Q: What is the target, and where on it does the binder sit? These are the two starting sequences.
Target: MGVALFHRADPKSTSSDPRPSFVSCSTKRARYCPAMTWLRFPSSICLLLMSSVACSTSAGAETGQVRYVTDGDTFRLVSGERIRIANIDAPEIHARQAKCRLEIERGEAASERARALLDGKVVTFERVGHSYNRTVARVRVDGRDLGEALIAMGVARPWLRRHPKPDWCS
Starting binder, the first template: NEEEDEEDEEEYEEDMKQFKKEFRKVMKKNGIKLKKKMSEEMWDELYKYFDENQDYDEDDEDDEVMEEVVKYYSKLNQ

Predicted complex (target, then binder):
């Protein structure tokens, strides 16, 4: 992507440009209208916005297209990045990691529910950590927090820092 | 479904390879030698222990957790 507004710039043809921000910035997308790259168009908007830059944007909130769901708490973006949903645990589906057959059955149900929420969607996520090659993030989709939705459906449970993983075999 | 199952298995194997690599680094750092051959069941147990003790909030915690895994391995082999 080449610019910051990025992912949004524009040689502007003579015109409005893209740049960083954006505008959007008031929403948090900083791209490129840096705070202040002001372009004047004869035609239209004299937009001078110091703050474009600013927007610092939602500190860390990003969007991504879901490519596929791995299991009830992990999915992969089209970018190749793997997202692990923060603060929840879903049952394991891999036989080498599950502690009992019931856990696998529950994990398959959780995966199915996660796919129903995520397939074909663009999510918003905020990185809160990572583990080797997984990003741990809080995720929103369709206007709701994904972890809370999965918990409300009964297919995931809260898993807080420094607490034991939930037991899916009872 | 079959394609999703295959992708899931491939991701597990990818994660296990990374885990083994990092485990061996920490073993070497601590001067501890692996047994000649580790069974896949032992690898699965160590990885399960690692995963159960993960704290997904900070980058440096994987290394702390790996040190605990190495301690766990050492207890099992005493």
């Amino acid at each position: 992507m080449g610019v910051a507004l990025f992912h949004r710039a524009d040689p502007k043809s003579t015109s409005s440009d893209p740049r960083p921000s954006f505008v959007s910035c008031s929403t948090k997308r900083a791209r490129y209208c840096p705070a202040m790259t002001w372009l004047r168009f004869p035609s239209s908007i004299c937009l001078l916005l110091m703050s474009s830059v600013a927007c610092s944007t939602s500190a860390g909130a990003e969007t991504g297209q879901v490519r596929y769901v791995t299991d009830g708490d992990t999915f992969r973006l089209v970018s190749g990045e793997r997202i692990r949903i923060a603060n929840i645990d879903a049952p394991e589906i891999h036989a080498r990691q599950a502690k009992c057959r019931l856990e696998i059955e529950r994990g398959e149900a959780a995966s199915e529910r996660a796919r129903a929420l995520l397939d074909g969607k663009v999510v918003t996520f905020e990185r809160v950590g990572h583990s080797y090659n997984r990003t741990v993030a809080r995720v929103r989709v369709d206007g709701r927090d994904l972890g809370e939705a999965l918990i409300a459906m009964g297919v995931a449970r809260p898993w807080l820092r420094r607490h034991p993983k939930p037991d899916w075999c009872s | 479904n079959e394609e999703e199952d295959e992708e899931d298995e491939e991701e597990y194997e990818e994660d296990m390879k990374q885990f083994k690599k990092e485990f061996r680094k920490v073993m070497k750092k601590n001067g501890i030698k692996l047994k000649k051959k580790m069974s896949e069941e032992m690898w699965d147990e160590l990885y399960k222990y690692f995963d159960e003790n993960q704290d997904y909030d900070e980058d440096d915690e994987d290394d702390e957790v790996m040190e605990e895994v190495v301690k766990y391995y050492s207890k099992l082999n005493q």

A: The target is a nuclease from Sphingomonadaceae with an SNase domain, a fold known for cutting nucleic acids. The site combines strand residues from Tyr68 to Arg84 and from Val128 to Arg138 with loops around Glu92 to Lys99 and Trp159 to Lys165. Arginines and lysines dominate it, with aromatic patches at Tyr68, Tyr132 and Trp159. The binder is a highly acidic three-helix minibinder. Both the structures and the outcomes discussed here are computed by a prediction model, not measured, and real binding may differ.

Q: Take Glu11Trp + Tyr56Gln. In helix 1, binder Glu11 hydrogen-bonds target Tyr68 and Thr70 and pairs with Arg76 and Arg82. In the loop before helix 3, binder Tyr56 packs against Arg84, Ser131, Val136 and Trp159. My colleague thinks this variant binds more poorly than the template. Is that so?

A: No, predicted binding is comparable, and the template stays. The modelled pose shifts: Trp11 packs on Arg82 and Arg134, while Gln56 makes only slight contacts, including Val136 and Trp159. The salt bridge from binder Glu4 to Arg115 is lost. Perhaps the new aromatic contacts offset the lost charge pairs, but the shift makes that uncertain.

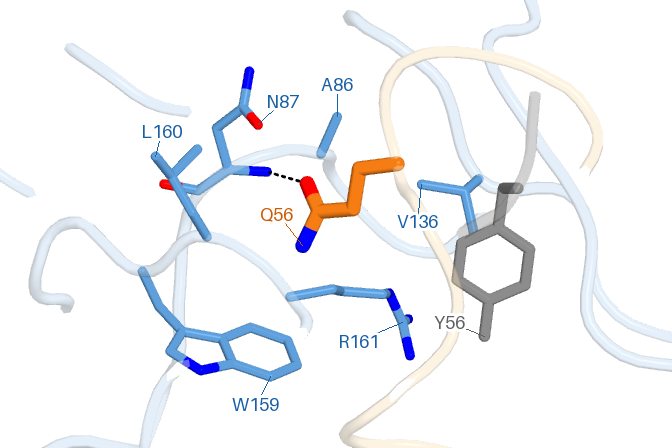
Close-up of Tyr56Gln, with the old side chain gray, the new one orange, and target residues including Val136, Trp159 and Arg161 blue. These views use one predicted model apiece and draw its polar contacts as dashes; a bond that most other predictions lack is treated as absent in the text.

Q: What's the verdict on Glu7Gln + Asp55Asn? Binder Glu7, in helix 1, packs on Tyr68; binder Asp55, in the loop, packs on Arg161 and forms a salt bridge with it.

A: Favourable: predicted binding improves, and this variant becomes the template. Gln7 still packs on Tyr68. Asn55 gives up the charge pair but touches both Trp159 and Arg161. The contacts don't clearly explain the gain, and the two substitutions can't be separated.

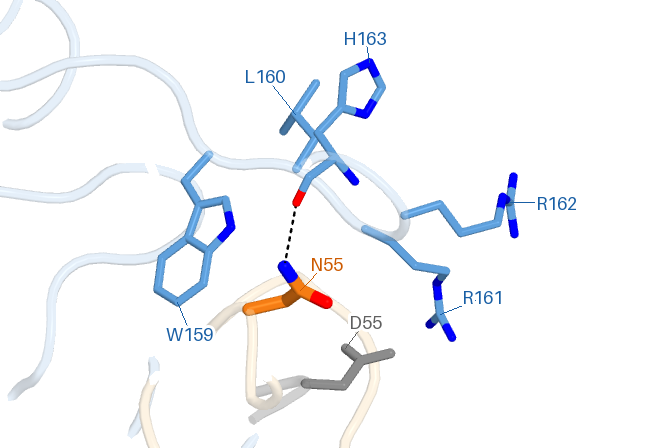
Close-up of Asp55Asn near target residues Trp159, Leu160 and Arg161.

Q: Explain how Glu4Ile + Glu11Lys changes binding. Both positions are in helix 1: Glu4 pairs with target Arg115, and Glu11 pairs with Arg76 and Arg82 while also touching Tyr68 and Thr70.

A: It erodes predicted binding severely, so the template stands. The model finds no reliable pose, leaving no new contacts to interpret. A likely reason is charge: isoleucine can't pair with Arg115, and Lys11 would bring a positive charge towards two arginines.

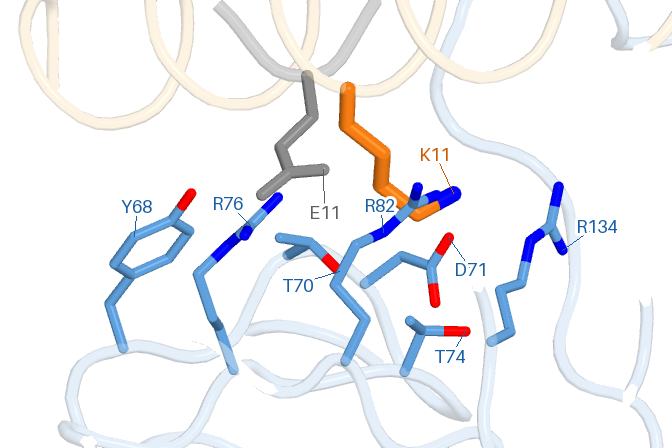
Close-up of Glu11Lys near target residues Tyr68, Thr70, Arg76 and Arg82.

Q: Can the Glu11Tyr + Tyr56Phe variant out-bind the template? Glu11 has the contacts just described. Tyr56 packs among Arg84, Ser131, Arg134, Val136 and Trp159, and also hydrogen-bonds Arg134.

A: No, it falls far short in the prediction, and the template is kept. Again the model settles on no trustworthy pose. Tyr11 lacks the acid's charge and Phe56 lacks the hydroxyl, so either loss could contribute; the pair doesn't show which matters more.

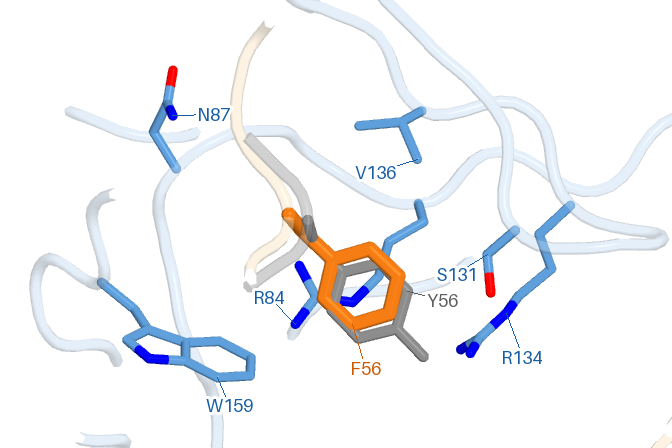
Close-up of Tyr56Phe near target residues Arg84, Arg134, Val136 and Trp159.

Q: I'm tempted to drop Glu11Asp + Asp57Ser from the panel. Glu11 is still the residue facing Arg76 and Arg82, and loop residue Asp57 hydrogen-bonds the backbone of Arg161. Would I miss a better binder?

A: Yes, keep it; it is predicted to bind better and becomes the template. Asp11 keeps its salt bridge with Arg76 and its hydrogen bond to Tyr68, and adds one to Thr70, though the Arg82 salt bridge goes. Ser57 packs on Arg161. The shorter acid may suit this spot, but Asp57Ser could share the credit.

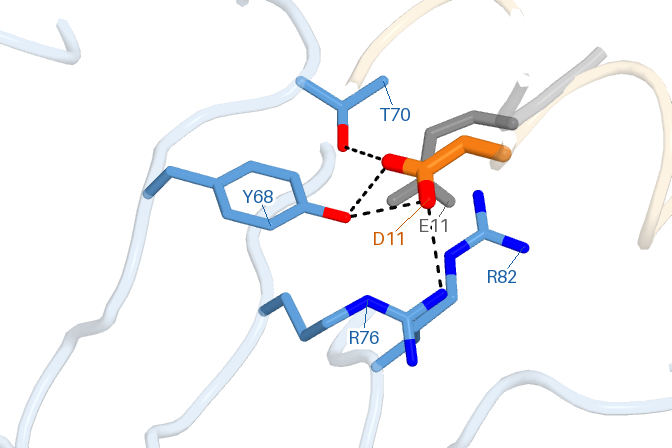
Close-up of Glu11Asp near target residues Tyr68, Thr70, Arg76 and Arg82.

Q: Now Glu4Gln + Asp11Glu, which restores the longer acid at position 11. Glu4 pairs with Arg115; Asp11 pairs with Arg76 and hydrogen-bonds Tyr68 and Thr70. My colleague expects weaker binding than the template. Right?

A: Yes, your colleague is right about the prediction, and the template remains. Glu11 regains the Arg82 salt bridge and keeps its other contacts, yet the variant does worse. Gln4 makes only slight contact with Arg115, so the lost charge there is a plausible cause, though not an isolated one.

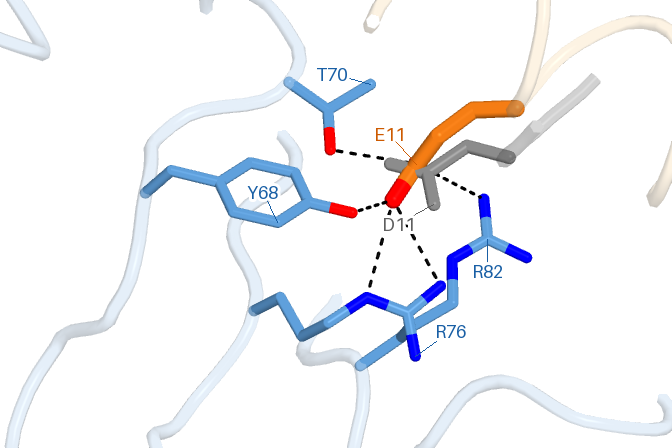
Close-up of Asp11Glu near target residues Tyr68, Thr70, Arg76 and Arg82.

Q: What's the verdict on Glu52Pro + Tyr56Trp? Glu52, in helix 2, pairs with target Lys99. Tyr56 retains its packing and its hydrogen bond to Arg134.

A: Unfavourable, with weaker predicted binding; the template holds. The pose shifts, Pro52 hydrogen-bonds Ser131 through its backbone, and Trp56 packs on Tyr132 instead of its former neighbours. Proline can't replace the negative charge facing Lys99, and the bulkier Trp56 may not fit Tyr56's place.

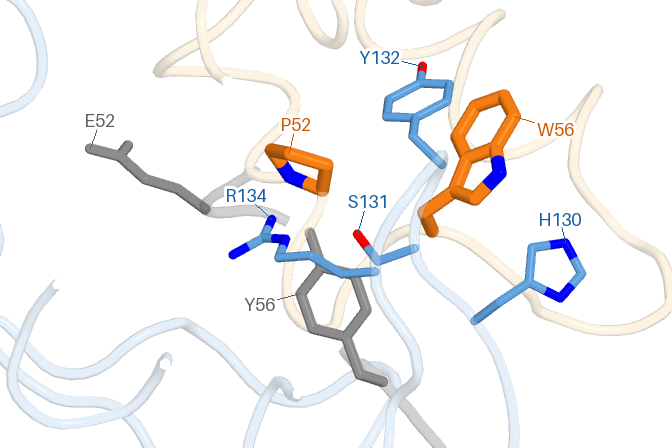
Close-up of Tyr56Trp and Glu52Pro near target residues His130, Ser131, Tyr132 and Arg134.

Q: Explain how Glu22Lys + Glu58Asp changes binding. Glu22, in helix 1, packs on Tyr132; Glu58, in the loop, packs on Val128 and pairs with Arg138.

A: It leaves predicted binding about as it is, and the template is retained. Lys22 has no lasting contact, and Asp58 only grazes Arg161 in a shifted pose. The contacts don't show what makes up for these losses.

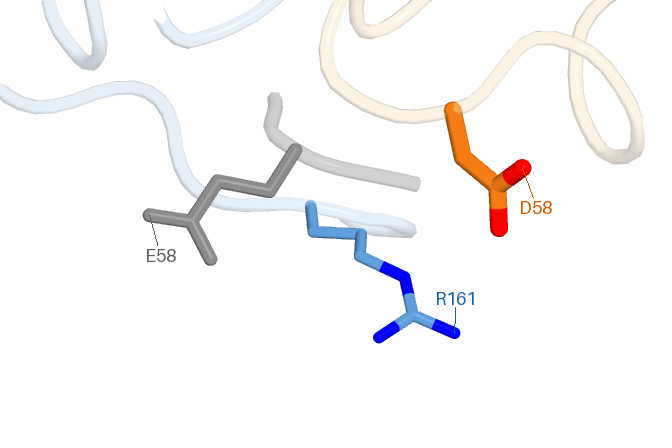
Close-up of Glu58Asp near target residue Arg161.

Q: Can the Glu52Lys + Glu58Asp variant out-bind the template? Glu52 pairs with Lys99, and Glu58 touches Val128 and Arg138 as before.

A: No, it falls short in the prediction, so the template is unchanged. Lys52 comes only lightly against Trp159 and Lys165, and Asp58 only lightly against Val128. Putting a lysine where the target already offers Lys99 and Lys165 probably costs favourable charge pairing.

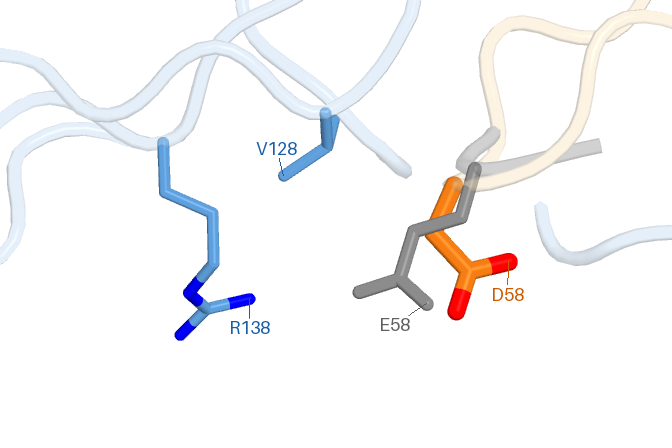
Close-up of Glu58Asp near target residues Val128 and Arg138.

Q: I'm tempted to drop Asp59Glu from the panel. Asp59 is a loop residue with a salt bridge to Arg161. Would that mean missing a better binder?

A: No, it is predicted to bind about the same, and the template stays. Glu59 keeps the salt bridge and also packs on Arg161. Both side chains are negative, which may be why the extra length matters little.

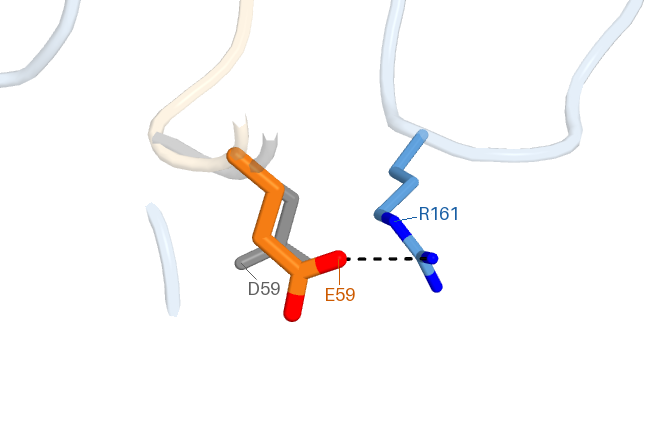
Close-up of Asp59Glu near target residue Arg161.

Q: Next, Asp44Tyr + Glu52Asp, both in helix 2. Asp44 packs on Arg96, and Glu52 pairs with Lys99. Is my colleague right that this binds more poorly than the template?

A: Yes, the prediction is weaker binding, and the template is kept. Tyr44 still packs on Arg96, while Asp52 pairs with both Lys99 and Lys165. Those contacts alone don't explain the decline; losing a negative charge beside Arg96 may contribute.

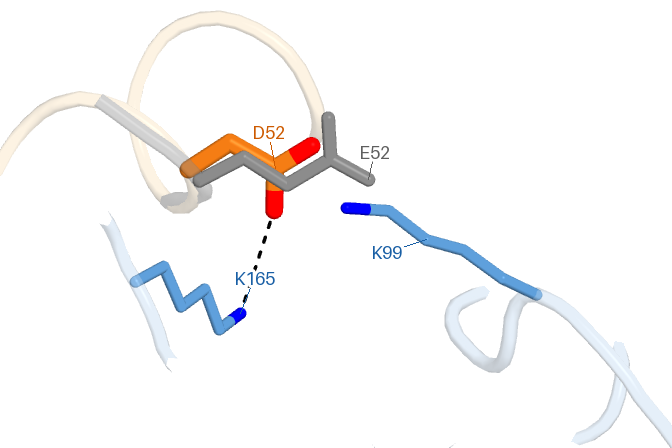
Close-up of Glu52Asp near target residues Lys99 and Lys165.

Q: What's the verdict on Asp51Lys, alone? Asp51, in helix 2, pairs with Lys165 but also lies close to target Glu92, which has the same charge.

A: Favourable: predicted binding improves, and the variant becomes the template. Lys51 forms a salt bridge with Glu92. The likely reason is that a repulsive pair becomes an attractive one, which outweighs losing Lys165. As the only substitution, it can take the credit.

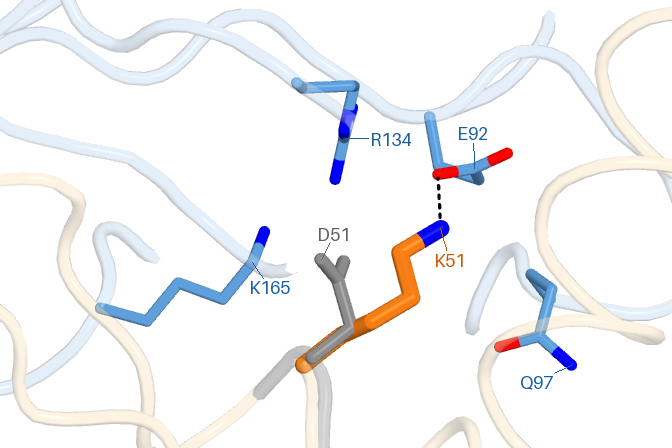
Close-up of Asp51Lys near target residues Glu92, Gln97, Arg134 and Lys165.

Q: Explain how Asn55Phe + Glu61Ser changes binding. Both are loop positions: Asn55 packs on Trp159 and Arg161 and hydrogen-bonds the backbone of Leu160, while Glu61 has only a faint contact with Arg161.

A: It leaves predicted binding about as is, and the template stays. Phe55 packs on Arg161 alone, and Ser61 makes no lasting contact. Glu61 had little to lose, but why Phe55 costs nothing overall isn't clear.

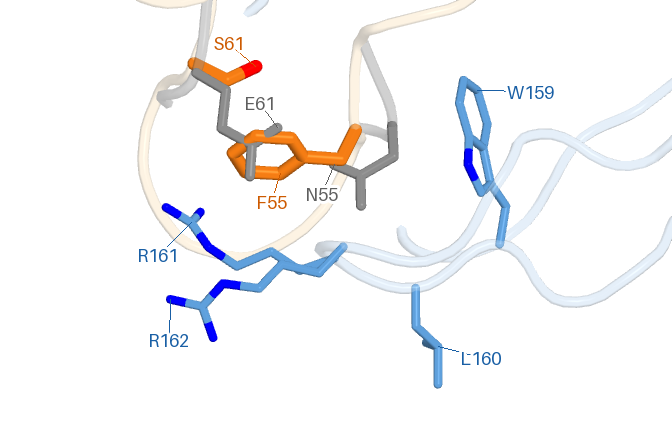
Close-up of Asn55Phe and Glu61Ser near target residues Trp159, Leu160 and Arg161.

Q: Can the Glu4Ile + Lys48Gln variant out-bind the template? Glu4 packs on Arg115 and pairs with it; Lys48, in helix 2, packs on Gln97 and hydrogen-bonds it through its backbone.

A: No, it falls far short in the prediction, and the template is kept. Ile4 still packs on Arg115 but can't form a salt bridge, which probably hurts. Gln48 hydrogen-bonds the backbone of Gln97, so contact there survives in another form. Its share of the loss is unknown.

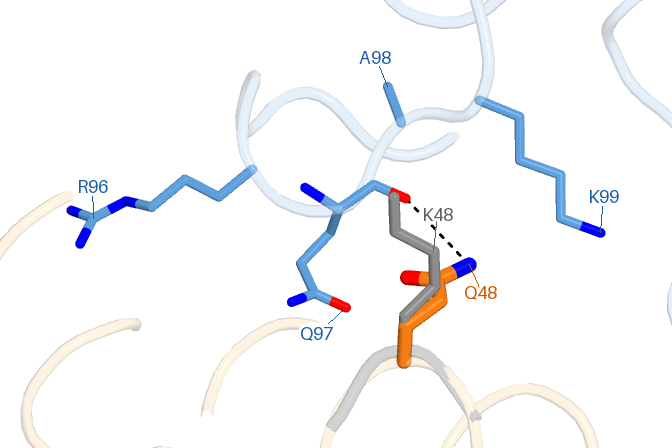
Close-up of Lys48Gln near target residues Arg96, Gln97, Ala98 and Lys99.

Q: I'm tempted to drop Asp8Ser + Glu58Asp from the panel. Asp8, in helix 1, packs on Ile93; Glu58 packs on Val128 and pairs with Arg138. Would I miss a better binder?

A: Yes, keep it; it is predicted to bind better and becomes the template. Ser8 hydrogen-bonds the backbone of Thr70, while Asp58 makes only light contact with Asn87, Val128 and Arg138. The new polar contact may help, but the substitutions weren't separated. Glu58Asp brought no gain in its two earlier pairings.

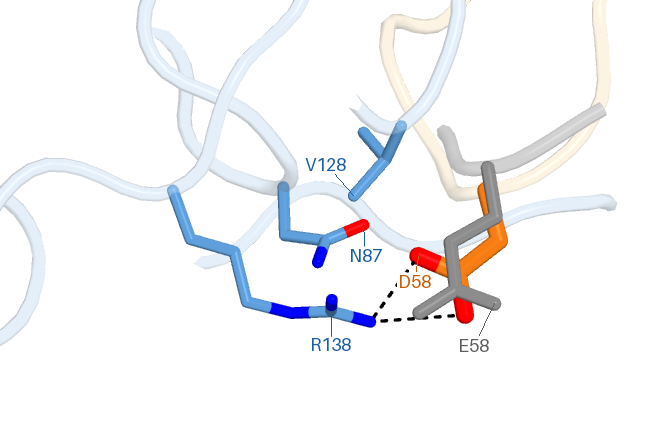
Close-up of Glu58Asp near target residues Asn87, Val128 and Arg138.

Q: Which design is best overall?

A: The last template, predicted to bind far better than the starting design. It carries Glu7Gln, Asp8Ser, Glu11Asp, Asp51Lys, Asp55Asn, Asp57Ser and Glu58Asp.
Final binder: NEEEDEQSEEDYEEDMKQFKKEFRKVMKKNGIKLKKKMSEEMWDELYKYFKENQNYSDDDEDDEVMEEVVKYYSKLNQ

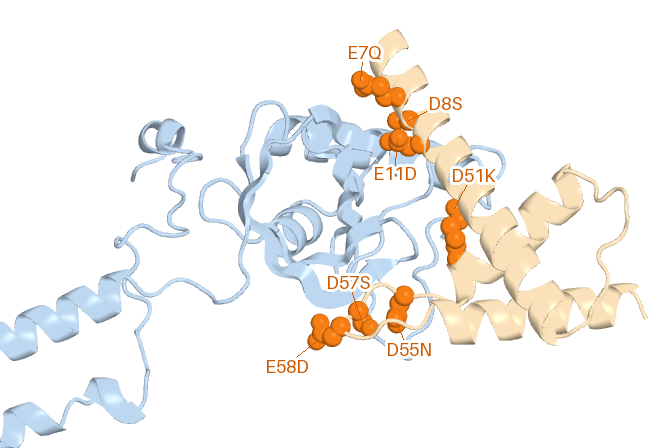
The whole final complex, with the target pale blue, the binder pale orange, and side chains that differ from the start shown as orange spheres.

Q: So what does this target want from a binder?

A: The predictions favor acids placed against its basic residues. Glu4 faces Arg115, and every variant replacing it does worse, though always alongside another substitution. At position 11, aspartate facing Arg76 looks best; lysine and tyrosine appear in variants that fail badly, while tryptophan ties only in a shifted pose. At position 52, keep glutamate near Lys99: proline, lysine and even aspartate all occur in weaker variants.

Acid isn't right everywhere. Beside target Glu92, position 51 favors lysine, the clearest single lesson here. Position 55 tolerates uncharged side chains near Trp159 and Arg161, and position 59 accepts either acid. Tyr56 is best left as an aromatic with a hydroxyl, since no replacement improves the prediction, though none was tested alone. Avoid placing positive charge by the target's arginines and lysines, or removing Glu4's charge.